# Substitutions in an antibody Fv against a family 65 glycosyl hydrolase

The starting design was an antibody Fv with a heavy and a light variable domain. Its target was a glycosyl hydrolase family 65 protein from Streptomycetaceae, possibly a single domain of it. All structures and outcomes here were computed rather than measured, so experiments might disagree.

Target sequence: MAGAVDLLQRCYTGLEVRGDALWLDPHLPSALGRLELDLRYRGHWGLVIAVDRRTVTVSLSEDRQEPIRIRLRGTEATIRPGETRHFHL

Starting design: VH: EVQLVESGAEVKKPGSSVKVSCMASGGTFSTGAFSWVRQAPGQGLEWMGGIDVEYGTANYAQKFQGRVTITADASTSTVYMELSSLRSEDTAVYYCARIQILYLPYRILFYLDVWGQGTTVTVSS VL: QSALTQPASLSGSPGQSITISCSGSSSNPIFWGRVSWYQQHPGKAPKLIIYDASKRPSGVSDRLSGSKSGTTASLTISGLQAEDEADYYCSSRLIGLKFVFGGGTKLTVL

Numbering ran sequentially along each chain, without an antibody scheme. Binder residues are labelled heavy or light.

Heavy CDR-H2 sat against target Arg40, Gly43, His44 and Trp45, with heavy Asp52 and Glu54 forming salt bridges to the arginine. CDR-H3 stretched from target Trp45 to the helical residues Val5 and Leu32, and heavy Tyr106 made a backbone hydrogen bond with the strand at target Glu36. The light chain paired basic side chains with target Glu36, Asp38 and Asp63, and laid hydrophobic ones against Trp45 and Val48.

## Round 1: heavy p.Leu104Trp/p.Ile108Asp, light p.Arg34Lys

Heavy Leu104 grazed target Val5, heavy Ile108 rested on target Asp38, and light Arg34 bridged to target Glu36 and Asp38. Should these substitutions be adopted, the model predicted, the target would be held more weakly. The starting design remained the current lead.

The variant could not be placed reliably. An aspartate beside target Asp38 might have been repelled, but the other changes could equally have been responsible.

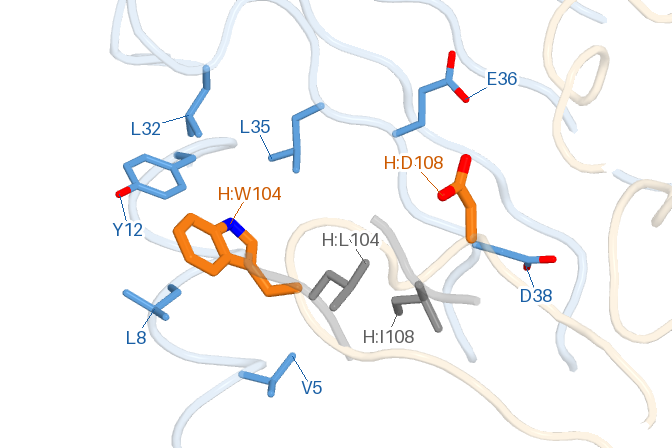
Heavy p.Leu104Trp/p.Ile108Asp near target Val5, Leu35 and Asp38, with old side chains gray, new ones orange and target residues blue. In every panel, a dashed line is a polar contact in that particular model; the description keeps to bonds found in a majority of the models.

## Round 2: heavy p.Tyr55Thr/p.Thr57Ile/p.Leu104Met

Heavy Tyr55 lay against target Arg40 and Gly43, heavy Thr57 hydrogen-bonded to the target Gly43 backbone and touched His44, and heavy Leu104 skimmed target Val5. The variant was predicted to be about as good a binder as the current lead, and was not kept.

Heavy Thr55 reached only target Gly43, heavy Ile57 touched His44 without the hydrogen bond, and heavy Met104 brushed Val5 and Gln9. Heavy Asp52 lost its bond to target Trp45, while heavy Glu54 settled against Arg40. Either the lost contacts mattered little or the changes offset one another.

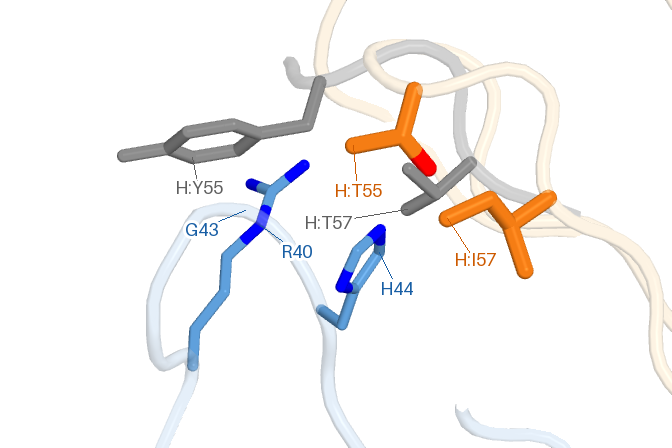
Heavy p.Tyr55Thr/p.Thr57Ile beside target Arg40, Gly43 and His44.

## Round 3: heavy p.Ile101Gly, light p.Leu97Ile

Heavy Ile101 and light Leu97 both leaned on target Trp45. Against the current lead, the variant lost on predicted affinity and was dropped.

No dependable binding arrangement emerged. Glycine removes a side chain and isoleucine branches closer to the backbone than leucine, so either could have loosened the enclosure around the tryptophan.

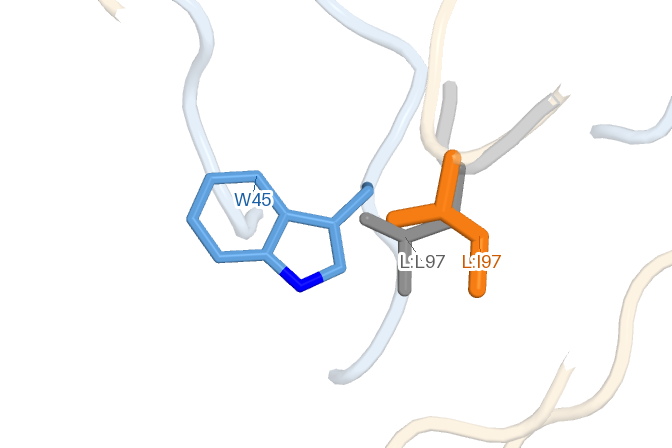
Light p.Leu97Ile beside target Trp45, overlaid on the earlier design's pose.

## Round 4: heavy p.Pro105Gln, light p.Leu97Gln

Heavy Pro105 made slight contact with target Leu35, and light Leu97 met target Trp45. The computed verdict was a loss, leaving the current lead unchanged.

The model was unsure where this variant sat. Removing proline may have made CDR-H3 more flexible, and a polar amide may have suited the tryptophan less well than leucine did.

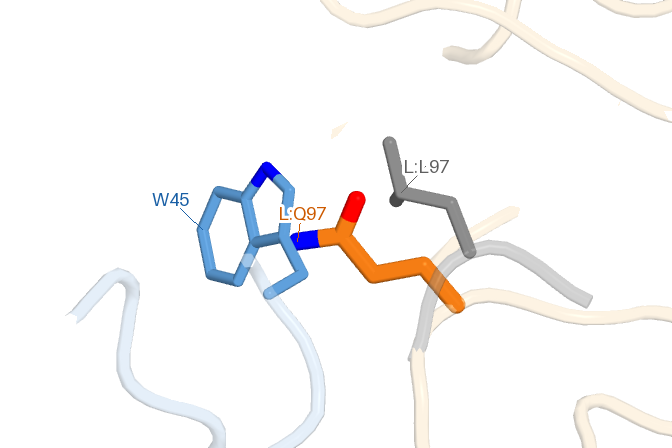
Light p.Leu97Gln beside target Trp45, overlaid on the earlier design's pose.

## Round 5: light p.Arg93Tyr/p.Lys98Arg

Light Arg93 formed a salt bridge with target Asp38, and light Lys98 formed one with target Asp63. With both substitutions in place, predicted binding was stronger, and the variant became the current lead.

Light Tyr93 only brushed target Asp38, while light Arg98 paired with both Glu62 and Asp63. Arginine's broad charged group may have suited that acidic patch, although neither substitution was tested alone.

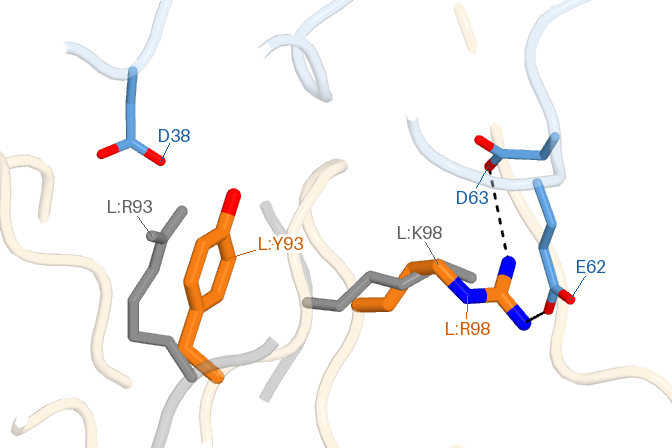
Light p.Arg93Tyr/p.Lys98Arg with target Asp38, Glu62 and Asp63.

## Round 6: heavy p.Tyr103Arg/p.Tyr106Val, light p.Ile95Val

In the current lead, heavy Tyr103 grazed target Trp45, and heavy Tyr106 lay on target Leu32 and Leu35 with its backbone bonded to Glu36. Light Ile95 touched target Gly46, Val48, Ser59, Leu60 and Ser61. From that baseline, the substitutions raised predicted affinity, and all were carried forward.

Heavy Arg103 lay along target Val5 and Asp6, with a salt bridge to Asp6 and a hydrogen bond to Gln9. Heavy Val106 preserved the tyrosine's contacts, and light Val95 met target Asp38 and Val48. Heavy Ile108 shifted from target Asp38 to Leu37, and heavy Asp52 came against target Trp45. At target Asp38, a hydrogen bond from light Tyr93 appeared as the salt bridge from light Arg34 disappeared. Engaging the helix plausibly helped, but no single substitution could be credited.

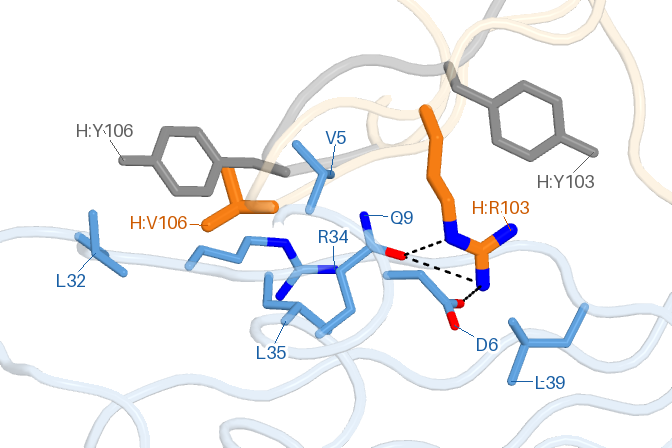
Heavy p.Tyr103Arg/p.Tyr106Val with target Val5, Asp6, Gln9, Leu32 and Leu35.

## Round 7: light p.Leu97Val

Light Leu97 still rested against target Trp45. Should valine be adopted there, the target was expected to be held far more weakly, so leucine stayed.

The variant found no convincing position on the target. This isolated change suggested that the site needed leucine's reach and shape as well as its hydrophobicity, consistent with the variants carrying isoleucine and glutamine.

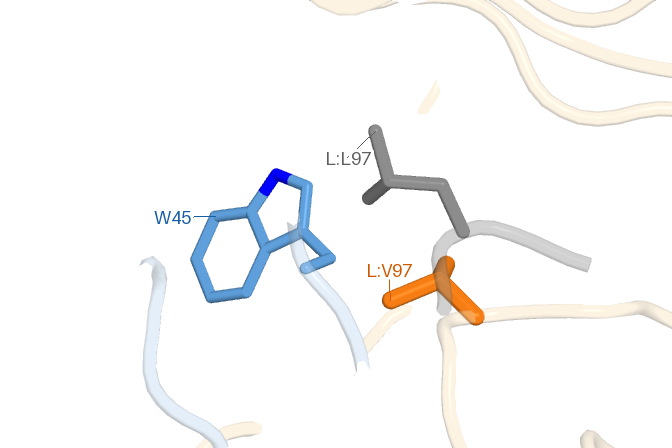
Light p.Leu97Val beside target Trp45.

## Round 8: heavy p.Val106Ala/p.Ile108Leu

Heavy Val106 touched target Leu32 and Leu35 and bonded to the Glu36 backbone, while heavy Ile108 touched target Leu37. The variant was predicted to be a far worse binder than the current lead and was discarded.

Heavy Ala106 kept the backbone bond and target Leu35 but lost Leu32, and heavy Leu108 turned toward target Asp38 and Trp45. Light Arg34 regained its bridge to target Asp38, but light Tyr93 lost its bond there. The bonds to target Gln9 from heavy Arg103 and the heavy Leu104 backbone also vanished, suggesting that the loop had slipped from the helix.

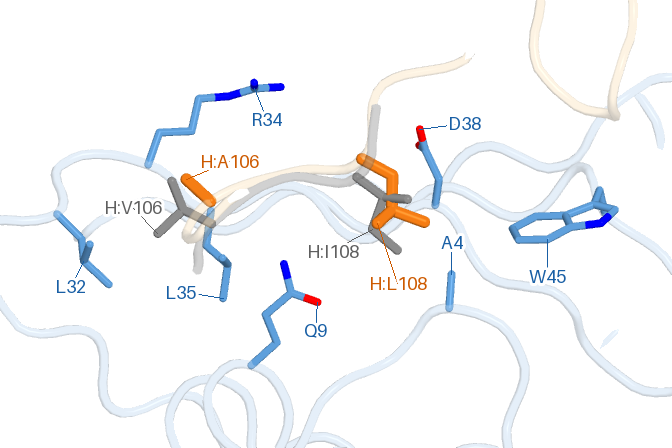
Heavy p.Val106Ala/p.Ile108Leu with target Gln9, Leu32, Leu35, Asp38 and Trp45.

## Round 9: heavy p.Ile108His

Heavy Ile108 made a nonpolar contact with target Leu37. Against the current lead, the histidine variant won on predicted affinity and took its place.

Heavy His108 kept that contact and added hydrogen bonds to target Gln9 and the Asp38 backbone. Heavy Pro105 now met target Leu8, and heavy Val106 reached target Tyr12. The imidazole ring apparently linked helix and strand, combining packing with hydrogen bonds that isoleucine and leucine side chains cannot make.

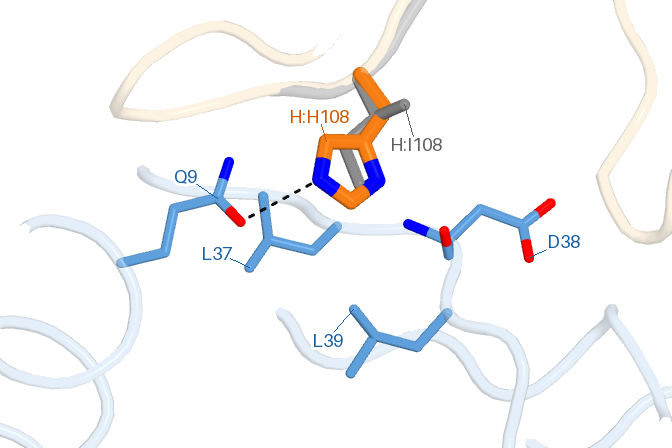
Heavy p.Ile108His with target Gln9, Leu37 and Asp38.

## Round 10: heavy p.Ala58Pro, light p.Trp32Phe

Neither heavy Ala58 nor light Trp32 touched the target consistently. The computed verdict was a loss, and the pair was set aside.

The replacements also stayed clear of the target, yet heavy Pro105 lost target Leu8 and heavy Val106 lost target Tyr12. An indirect effect on loop shape was possible, but the contacts did not reveal how.

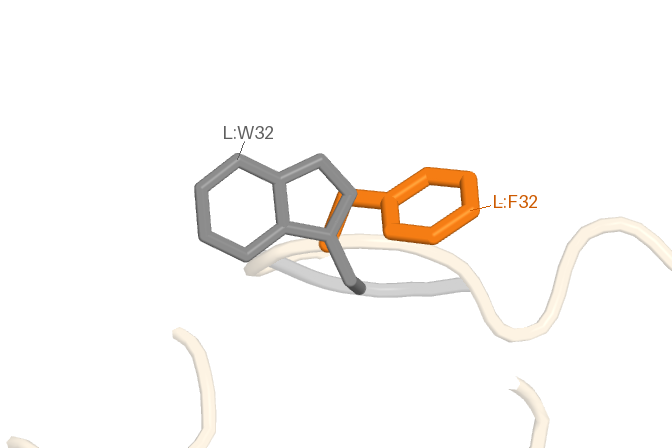
Light p.Trp32Phe, with no target residue close enough to be drawn.

## Round 11: heavy p.Tyr55Asn/p.Arg107His

Heavy Tyr55 covered target Arg40 and Gly43, while heavy Arg107 lightly touched target Gln9, Glu36 and Leu37. With these substitutions in place, modelled binding was weaker, and the current lead stood.

Heavy Asn55 took over the hydrogen bond to the target Gly43 backbone from heavy Thr57, and heavy Glu54 moved against target Arg40. Heavy His107 kept the same faint contacts. Because tyrosine had been removed in round 2 with no net predicted cost, the loss of positive charge near target Glu36 was also a possible cause.

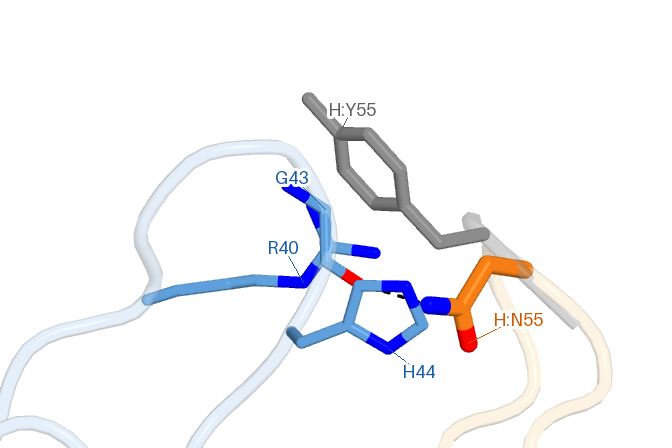
Heavy p.Tyr55Asn beside target Arg40, Gly43 and His44.

## Round 12: heavy p.Phe110Trp

Heavy Phe110 sat against target Asp38 and Trp45. Relative to the current lead, tryptophan sharply lowered predicted affinity and was not retained.

Heavy Trp110 touched the same residues, while heavy Pro105 lost target Leu8. The larger ring may have displaced the loop, though the contacts hardly explained so large a drop.

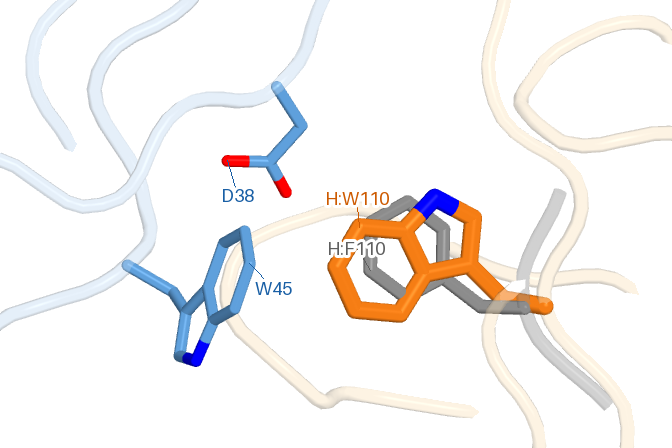
Heavy p.Phe110Trp with target Asp38 and Trp45.

## Round 13: heavy p.Phe110Val, light p.Arg98Leu

Heavy Phe110 contacted target Asp38 and Trp45, and light Arg98 paired with target Asp63. Should both changes be adopted, the prediction ran, the target would be held far more weakly. Neither was kept.

The model could not settle on a complex. The variant had given up an aromatic contact and a charge pair together, and their costs could not be separated.

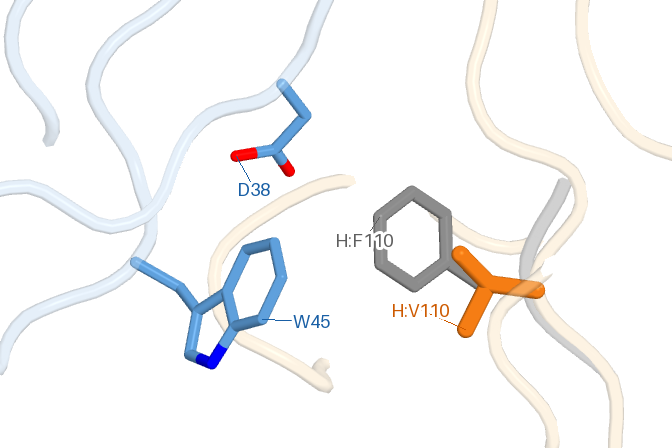
Heavy p.Phe110Val with target Asp38 and Trp45, overlaid on the earlier design's pose.

## Round 14: heavy p.Tyr55Asn/p.Pro105Tyr, light p.Tyr93Asp

Heavy Tyr55 met target Arg40 and Gly43, heavy Pro105 met target Leu8, and light Tyr93 lay against target Asp38 and hydrogen-bonded to it. The variant was computed to be a far worse binder than the current lead, which stayed.

Its placement was uncertain. Likely contributors included repulsion between light Asp93 and target Asp38, and a bulky ring replacing the proline that constrained CDR-H3.

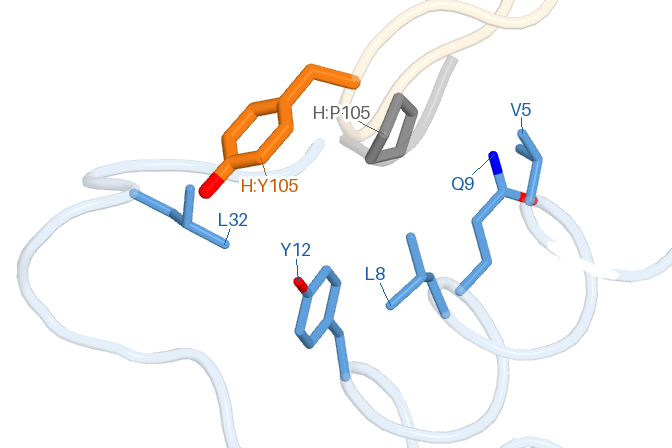
Heavy p.Pro105Tyr near target Val5, Leu8, Gln9, Tyr12 and Leu32, overlaid on the earlier design's pose.

## Round 15: heavy p.Ile101Leu

Heavy Ile101 bordered target Trp45. Against the current lead, the leucine variant roughly tied on predicted affinity, and isoleucine was retained.

Heavy Leu101 kept the contact, and light Trp32 came to touch target Glu36. This side of the tryptophan seemed to accept either branching pattern in a hydrophobic side chain of that size.

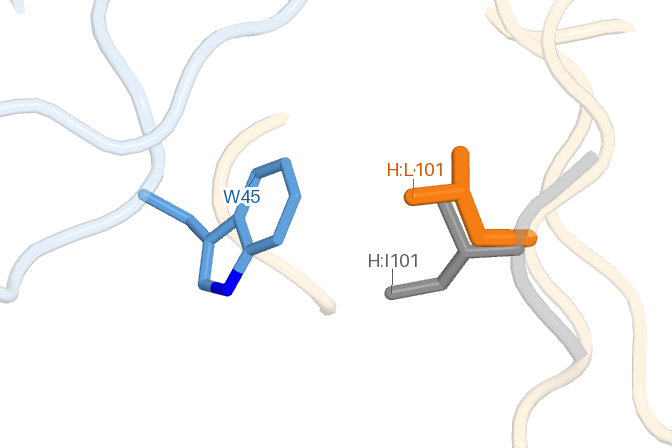
Heavy p.Ile101Leu beside target Trp45.

## Round 16: heavy p.Glu54Asp/p.Leu104Val/p.Phe110Leu

Heavy Glu54 bridged to target Arg40, the heavy Leu104 backbone bonded to target Gln9, and heavy Phe110 lay on target Asp38 and Trp45. The computed verdict was a large loss, and the current lead was kept.

Heavy Asp54 and Val104 preserved those polar contacts, and the heavy Pro105 backbone gained a bond to target Gln9. However, heavy Leu110 had no lasting hold on the target, and the contacts with target Leu8 and Tyr12 disappeared. With rounds 12 and 13, this pointed to a space fitted to phenylalanine, although only the tryptophan was tested alone.

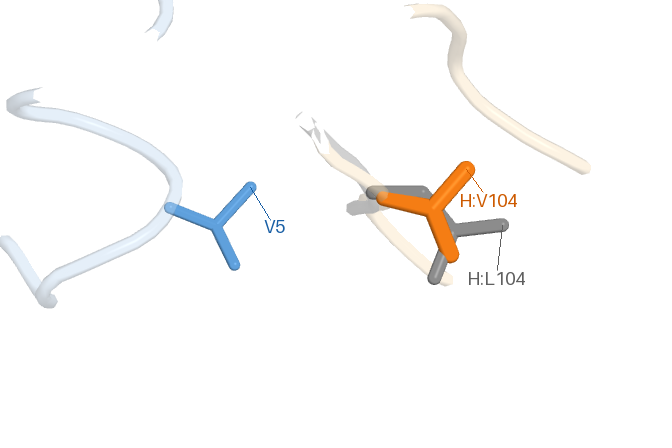
Heavy p.Leu104Val near target Val5.

## The final design

The best design overall came from round 9 and carried heavy p.Tyr103Arg/p.Tyr106Val/p.Ile108His and light p.Arg93Tyr/p.Ile95Val/p.Lys98Arg. It was predicted to bind far better than the start, with moderate confidence in the modelled interface. The earlier contacts of heavy Arg103 with the helix, and of light Arg98 with target Glu62, were not evident in this final model.

Final design: VH: EVQLVESGAEVKKPGSSVKVSCMASGGTFSTGAFSWVRQAPGQGLEWMGGIDVEYGTANYAQKFQGRVTITADASTSTVYMELSSLRSEDTAVYYCARIQILRLPVRHLFYLDVWGQGTTVTVSS VL: QSALTQPASLSGSPGQSITISCSGSSSNPIFWGRVSWYQQHPGKAPKLIIYDASKRPSGVSDRLSGSKSGTTASLTISGLQAEDEADYYCSSYLVGLRFVFGGGTKLTVL

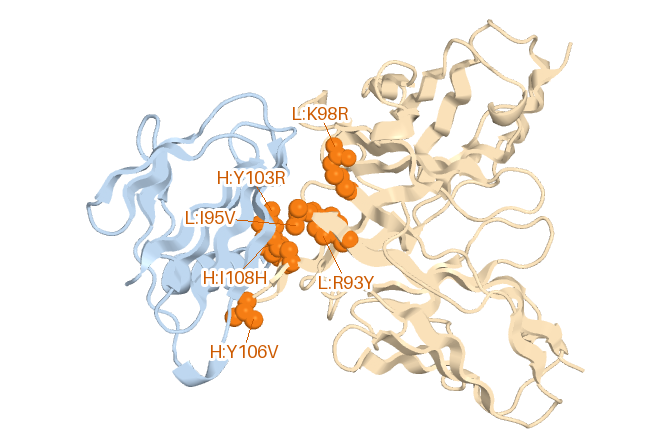
The whole final complex, with the target pale blue, the binder pale orange and side chains that differ from the start as orange spheres.

## What the target wanted

The predictions favored a closely fitted hydrophobic surround for target Trp45: leucine at light 97, phenylalanine at heavy 110, and isoleucine or leucine at heavy 101. They also favored a CDR-H3 spanning helix and strand. Histidine at heavy 108, bonded to target Gln9 and the Asp38 backbone, gave the only isolated gain. Beside it, heavy Pro105 and Val106 covered target Leu8, Tyr12, Leu32 and Leu35.

Around this core, the favored design matched charges, with heavy Asp52 and Glu54 facing target Arg40, light Arg34 facing target Glu36, and light Arg98 facing target Asp63. Target Asp38 was served without a salt bridge, through hydrogen bonds that included those from light Tyr93 and the light Gly96 backbone.

The predictions argued most clearly against shortening light Leu97 or enlarging heavy Phe110. On evidence from combined substitutions only, they also disfavored smaller residues at heavy 110, acidic side chains near target Asp38, replacing heavy Pro105, and trimming heavy 101 to glycine or heavy 106 to alanine.